Substitutions in a minibinder against a DUF1697 protein

The target is a DUF1697-containing protein from Hyphomicrobiales, possibly a single domain of it.

Target sequence: MTVYIALLRAVNVSGTALPMTELKSICEGLGFTDVKTYIQSGNVLFRSDEAEAKVAEKLDETLGKKFGKKPGVMVRSTQELEAIVENAPFPKAKPNFLLVLFLPEKATKDALDKMVAPDGEEAVIAGREIYVHYPIGSGKSKLKLPALKPGTSRNFNTVRKLAEMARAMEG

Starting binder sequence: EEEERRRRERLEEEFNKLAEEILQQLYAQARDAKNIERAAEIVDRFFERRKFSPELYEILEDEVDPFLFEFKLYIEENQ

Structure prediction before any mutation:
């Protein structure tokens, strides 16, 4: 069985809420085991024998039926999260000002071409992730970056915690 | 030992449920602002008025930053 981490796009920011207890029940109903959620932004860890693409599809489709629109689900393995943590650029950034954008597909080489960074934001493409350092924090940032739209972001504290939780599940 | 581990897991779930209740209340107020600067202001005042344990504070702060970020994107898409 593989340990997966699913990150849900844009939960709890619209008028449609998703309690984490409900997310856990949904995952259990899909046959995922050892289901754990972390905080309220739509982070769920579980085991499955299915391939990543199938896991993502099942969860996105079920959530899509519930909300009337598929939210977008980014899935990673323990090893992928650990690599994301180990290879992070911006070693001087405050962890809560360093965000990892998780994308459903590999970022294109031109993903940053239309970036407008009025607050000095910096970005590095790394496969299916884009690291973004927000000097004034992401919540107050005026960054324009179209590549953000299909994905979902977590700050580095959350990413490290998820990697730790996933490793603990690996035994 | 097994019972103690299960007890710790129940306590952790109760802690996360408390954090969920706090954040849902905060997010409802922030969403009603329909403006990112106003929402950030509501968040700042929320933390100024309350005292949380260091562990709870860290969790809440880590949730709020990505909430404000994704809320901004949501507002921009739904202008």
């Amino acid at each position: 069985m593989t340990v997966y981490i699913a990150l849900l796009r844009a939960v709890n920011v619209s008028g449609t809420a998703l309690p984490m207890t409900e997310l856990k029940s949904i995952c259990e109903g899909l046959g995922f085991t050892d289901v754990k959620t972390y905080i309220q932004s739509g982070n769920v860890l579980f085991r499955s024998d299915e391939a990543e693409a199938k896991v993502a599809e099942k969860l996105d489709e079920t959530l899509g039926k519930k909300f009337g629109k598929k939210p977008g689900v980014m899935v990673r393995s323990t090893q992928e999260l650990e690599a994301i943590v180990e290879n992070a650029p911006f070693p001087k950034a405050k962890p809560n000002f360093l965000l990892v954008l998780f994308l459903p597909e590999k970022a294109t080489k031109d993903a940053l071409d239309k970036m407008v960074a009025p607050d000095g934001e910096e970005a590095v493409i790394a496969g299916r992730e884009i690291y973004v350092h927000y000097p004034i924090g992401s919540g107050k940032s005026k960054l324009k970056l179209p590549a953000l739209k299909p994905g979902t972001s977590r700050n580095f504290n959350t990413v490290r915690k998820l990697a730790e939780m996933a490793r603990a599940m690996e035994g | 030992e097994e019972e103690e581990r299960r007890r710790r897991e129940r306590l952790e779930e109760e802690f996360n449920k408390l954090a969920e209740e706090i954040l849902q209340q905060l997010y409802a107020q922030a969403r009603d602002a329909k403006n990112i600067e106003r929402a950030a202001e509501i968040v700042d005042r929320f933390f100024e008025r309350r005292k949380f344990s260091p562990e709870l504070y860290e969790i809440l702060e880590d949730e709020v930053d990505p909430f404000l970020f994704e809320f901004k994107l949501y507002i921009e898409e739904n202008q």

Every structure and every change in binding described here comes from computation, not from measurement.

1. E20A with I59S is predicted to leave binding about the same. In the binder's first helix, alanine rests against target Q40 as glutamate did, while serine in the third helix gives up isoleucine's contact with target I39. Neither the charge at 20 nor the bulk at 59 seems essential, and the starting design stays.

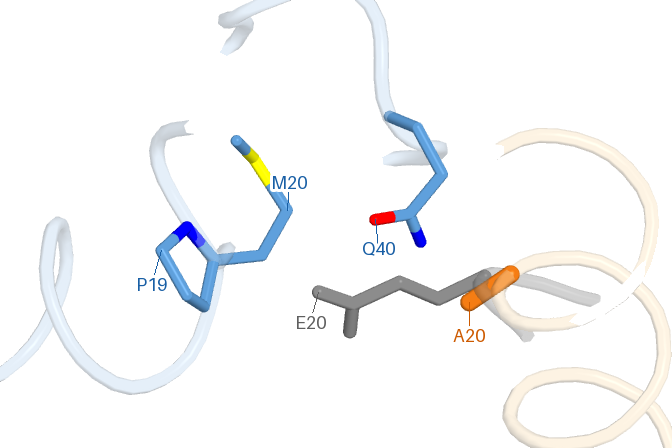
E20A near target P19, M20 and Q40, with the old side chain gray, the new one orange and target residues blue. Each close-up shows one of several predicted models, with close polar atoms joined by dashes; the discussion ignores those that don't recur across predictions.

2. E20L with L73V is predicted to bind worse. Binder E20 lies against target Q40, and L73, in the third helix, only grazes target L148. The candidate has no reliable placement on the target, so its contacts cannot show which substitution is responsible.

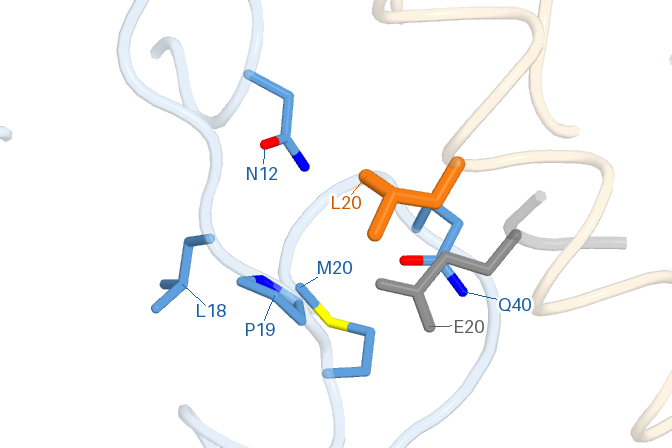
E20L near target N12, L18, P19, M20 and Q40.

3. With E20R and L68P, the modelled interface deteriorates, and no dependable binding geometry emerges. Arginine reverses the charge beside target Q40, while proline replaces a leucine that touches target G139. Proline lacks a backbone NH and may disrupt the third helix, though the arginine could also contribute.

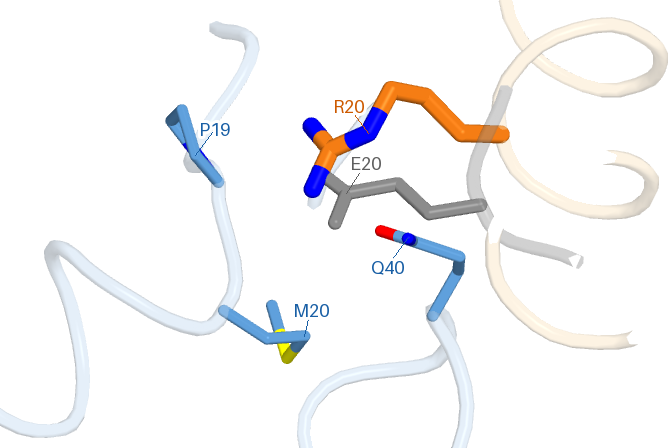
E20R beside target P19, M20 and Q40.

4. R31K with A40V is predicted to be harmless, with no gain either. Binder R31, in the first helix, hydrogen-bonds to the backbone of target N12 and leans on V13, whereas lysine holds no lasting contact. Valine in the second helix just reaches target G139 and K140, and the salt bridge from binder D44 to K140 disappears. The contacts do not explain why these losses cost so little.

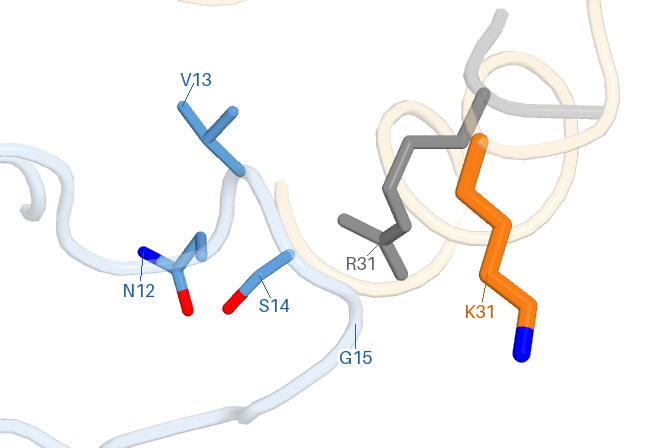
R31K next to target N12, V13, S14 and G15.

5. The pair F69S and E70I is predicted to weaken binding. In the third helix, F69 covers target Y134, S138, L148 and S153, and E70 hydrogen-bonds to target T152 and the backbone of A10. Serine offers little packing surface and isoleucine's side chain cannot hydrogen-bond, so either might account for the candidate's uncertain placement.

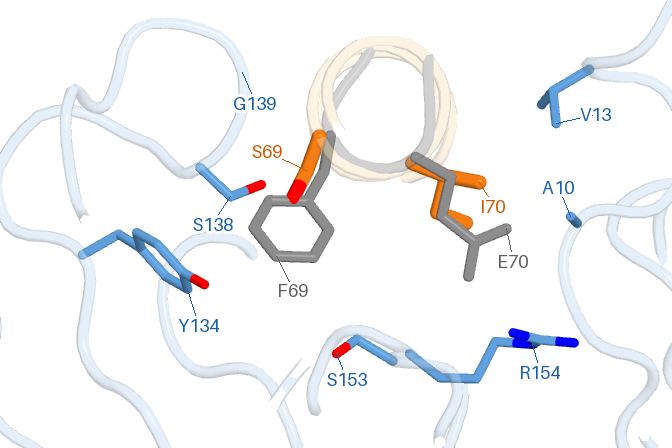
E70I and F69S among target A10, V13, Y134, S138, G139, S153 and R154.

6. K72F together with E76Y is predicted to be harmful. These third-helix positions supply a hydrogen bond from K72 to the backbone of target S141 and a salt bridge from E76 to target K144. Uncharged aromatic rings plausibly suit this polar loop poorly, but the model cannot place the candidate with confidence.

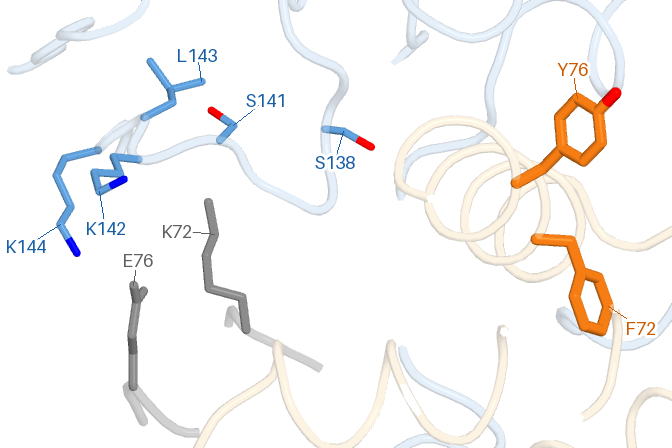
E76Y and K72F, laid onto the earlier design's pose, near target S138, S141, K142, L143 and K144.

7. D44N with F69Y makes essentially no difference to predicted binding. Uncharged asparagine loses the salt bridge to target K140, and tyrosine keeps only L148 of the target patch that phenylalanine covered. Binder E76 also loses its bridge to target K144, while binder N16 gains a hydrogen bond to the backbone of target I39. Both bridges look dispensable here, and the starting design remains the best design so far.

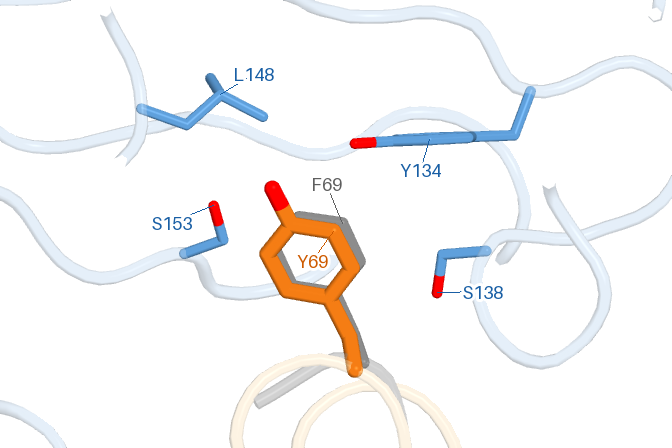
F69Y facing target Y134, S138, L148 and S153.

8. With E20Q and K72R, the modelled interface improves. Where glutamate simply touched target Q40, glutamine lies against target M20 and I39 and hydrogen-bonds to T37 and the I39 backbone. Its amide can donate hydrogen bonds as well as accept them, which may suit this strand edge, and binder N16 now bonds to the T37 and I39 backbone too. Arginine retains the bond to the target S141 backbone, despite the like charge of nearby K142. The separate effects are unknown, and both substitutions are carried forward.

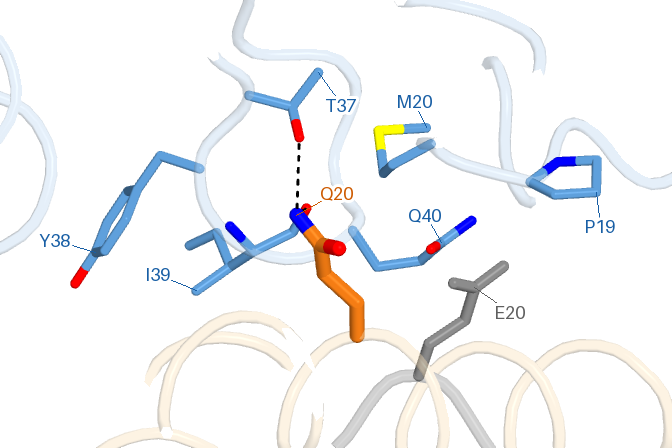
E20Q alongside target P19, M20, T37, Y38, I39 and Q40.

9. E12L with E63Q is predicted to bind about as well as the best design so far, and is not kept. Leucine drops a first-helix salt bridge to target K161. Glutamine, in the third helix, stays against target I39 but loses the hydrogen bond to S41. Regained links from binder R31 to target N12 and from binder D44 to target K140 may compensate.

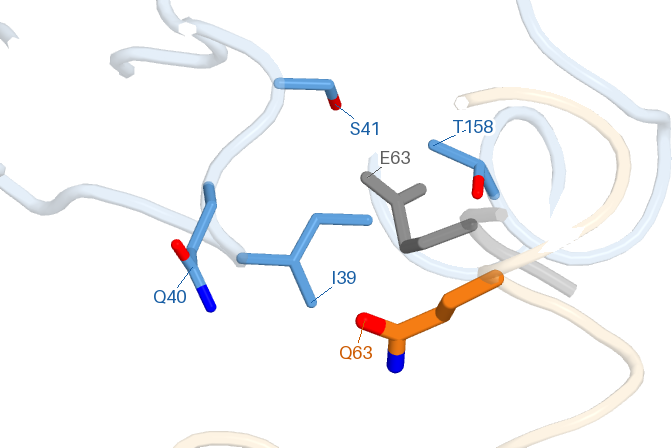
E63Q near target I39, Q40, S41 and T158.

10. R31T with R72W is predicted to weaken binding sharply, leaving no credible docked arrangement. Binder R31 lies on target V13 and A17 and bonds to the S14 backbone, while R72 bonds to the target S141 backbone. Short threonine and rigid tryptophan probably cannot reproduce that flexible reach toward two separate loops.

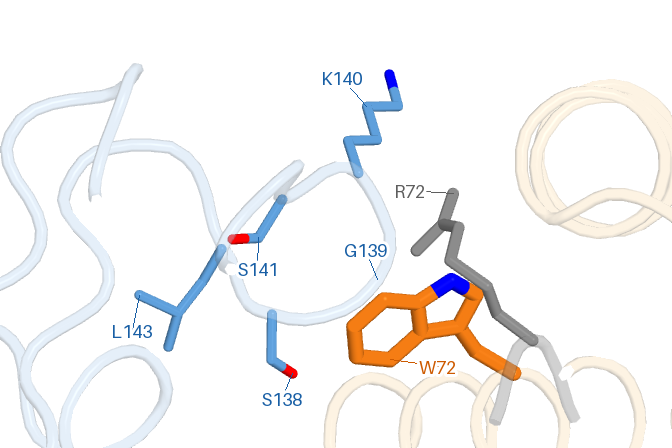
R72W by target S138, G139, K140, S141 and L143.

11. Under F67V and E70Q, the modelled interface deteriorates badly. Binder F67, in the third helix, sits against target N12 and V13, and E70 hydrogen-bonds to target T152. Valine removes the ring and glutamine the charge. With the candidate's position unresolved, either loss could be the cause.

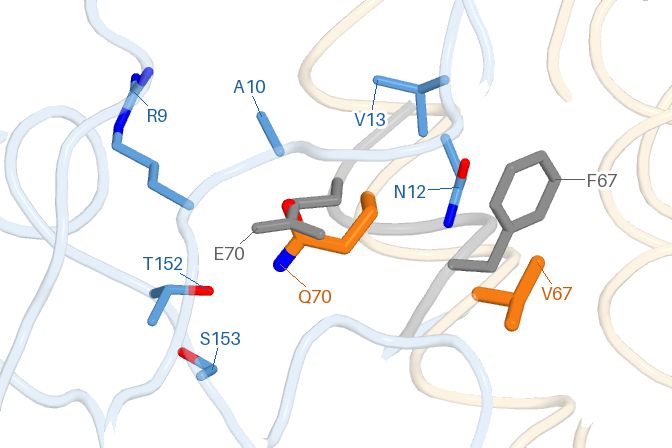
E70Q and F67V amid target R9, A10, N12, V13, T152 and S153.

12. The combination of Q20N and R31L is predicted to be harmful. Asparagine, one carbon shorter, loses target T37 and M20 and bonds to the backbone of Q40 in place of I39. Leucine still touches target V13 but cannot bond to the S14 backbone. Reach at 20 and polarity at 31 may both matter.

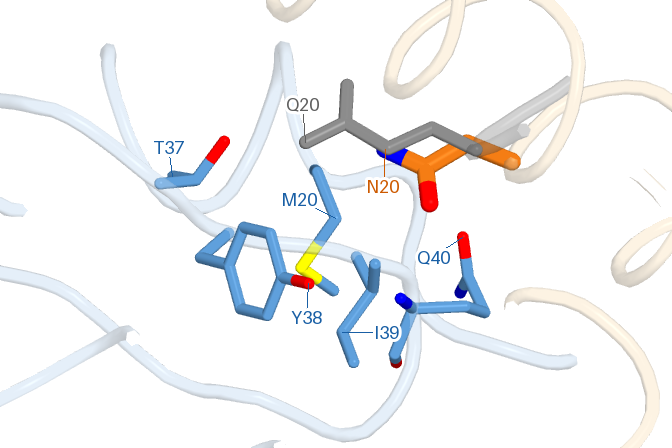
Q20N beside target M20, T37, Y38, I39 and Q40.

13. Q20K with E76Q is predicted to bind much worse, and the model finds no trustworthy fit. Lysine replaces the amide that bonds to target T37 and I39, and glutamine cannot form a salt bridge with target K144. That bridge lapsed harmlessly in candidate 7, which points tentatively to position 20, although both substitutions also make the binder more positive.

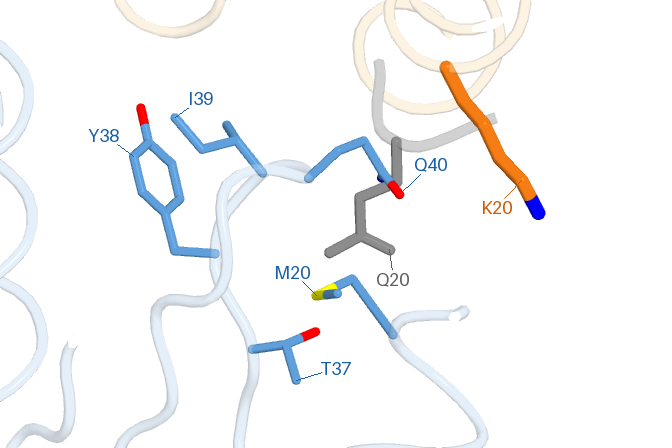
Q20K against target M20, T37, Y38, I39 and Q40.

14. Q24F with P66V is predicted to strengthen binding, and both are carried forward. In the first helix, glutamine touched only target P19, whereas phenylalanine spreads over A17, L18, P19 and Q40, a largely nonpolar patch suited to a ring. Valine, like proline, only brushes the target around S138 and N155, but it restores a backbone NH to the third helix. That may help the adjacent binder D65, which now hydrogen-bonds to target S138 and G139.

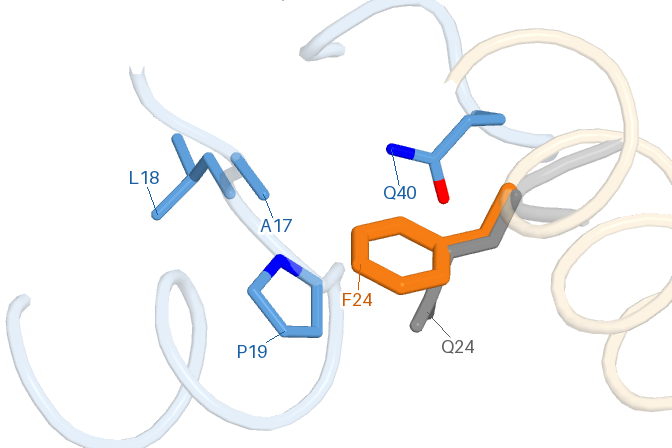
Q24F over target A17, L18, P19 and Q40.

15. R31M with E70Q is predicted to be very harmful, with no convincing bound position. Methionine cannot replace arginine's bond to the target S14 backbone, and glutamine neutralizes the residue bonded to target T152. E70Q also appears in candidate 11, which makes the charge a likely factor, though it is never tested alone.

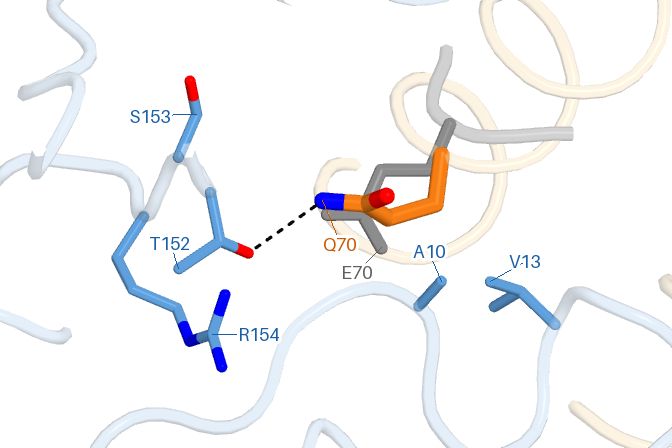
E70Q near target A10, V13, T152, S153 and R154.

16. The pair R8K and Y27F is predicted to be helpful, and joins the best design so far. Both lie in the first helix. Position 8 has no persistent target contact either way, and phenylalanine rests on target N12 and Q40 as tyrosine did. Binder D62 and E63 gain hydrogen bonds to target N155 and the Q40 backbone, but the substituted residues' own contacts do not explain the gain.

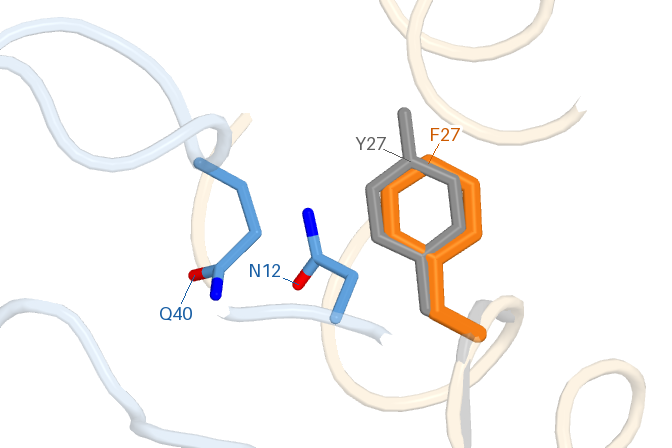
Y27F beside target N12 and Q40.

17. I59V with F69V is predicted to bind better, so both are retained. Position 59 still only skims target Y38 and I39, and valine at 69 keeps target S138 while giving up Y134 and L148. Elsewhere, binder F24 gains target A17, F67 gains V13, and R31 recovers its bond to the S14 backbone. The smaller side chains may let the helices settle more snugly.

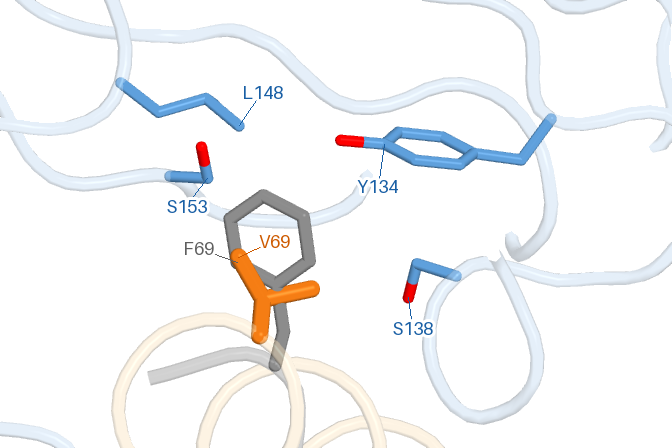
F69V opposite target Y134, S138, L148 and S153.

18. With R31A and L73Q, the modelled interface deteriorates. Alanine still touches target V13 but loses the S14 backbone bond. Leucine at 73 by now packs against target L148, while polar glutamine only grazes L148 and K149. Either loss could explain the decline, and neither substitution is kept.

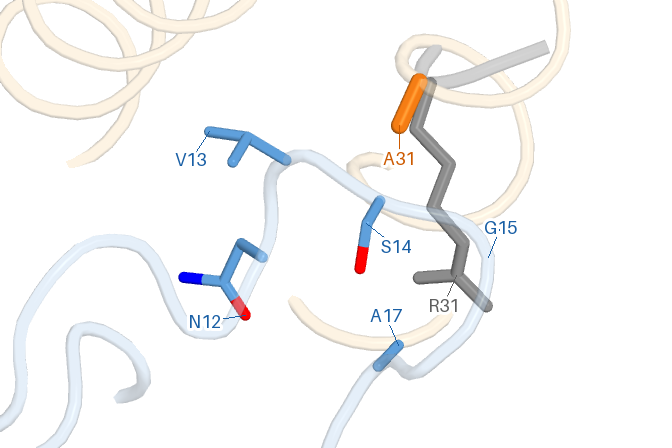
R31A near target N12, V13, S14, G15 and A17.

The best design overall is candidate 17, which carries R8K, E20Q, Q24F, Y27F, I59V, P66V, F69V and K72R. It has a confidently modelled interface and is predicted to bind far better than the start.

Final binder sequence: EEEERRRKERLEEEFNKLAQEILFQLFAQARDAKNIERAAEIVDRFFERRKFSPELYEVLEDEVDVFLVEFRLYIEENQ

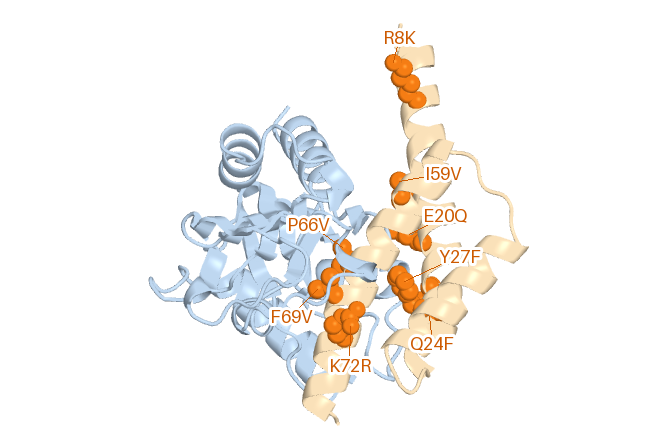
The whole final complex, with the target pale blue, the binder pale orange and side chains that differ from the start as orange spheres.

Because substitutions came in pairs, the preferences at single positions are inferences. On the binder's first helix, the predictions favor glutamine at 20, bonding with N16 along target T37 to I39, and phenylalanines at 24 and 27, covering target A17 to P19, N12 and Q40. They favor keeping arginine at 31 for the loop around target V13 and S14, although lysine is tolerated in the starting design.

On the third helix, they favor glutamate at 70 for target A10 and T152, a long basic residue at 72 for the S141 backbone, and nonpolar packing from F67 on V13 and L73 on L148. Valine suits 59, 66 and 69, so more bulk is not always helpful. Binder D62 and E63 add hydrogen bonds to target N155, N157, Q40 and S41, though glutamine is tolerated at 63. The salt bridges to target K140, K144 and K161 each look expendable.

The predictions argue against leucine, asparagine or a positive charge at 20, short or nonpolar residues at 31, proline at 68, aromatic rings at 72, and removing the negative charge at 70.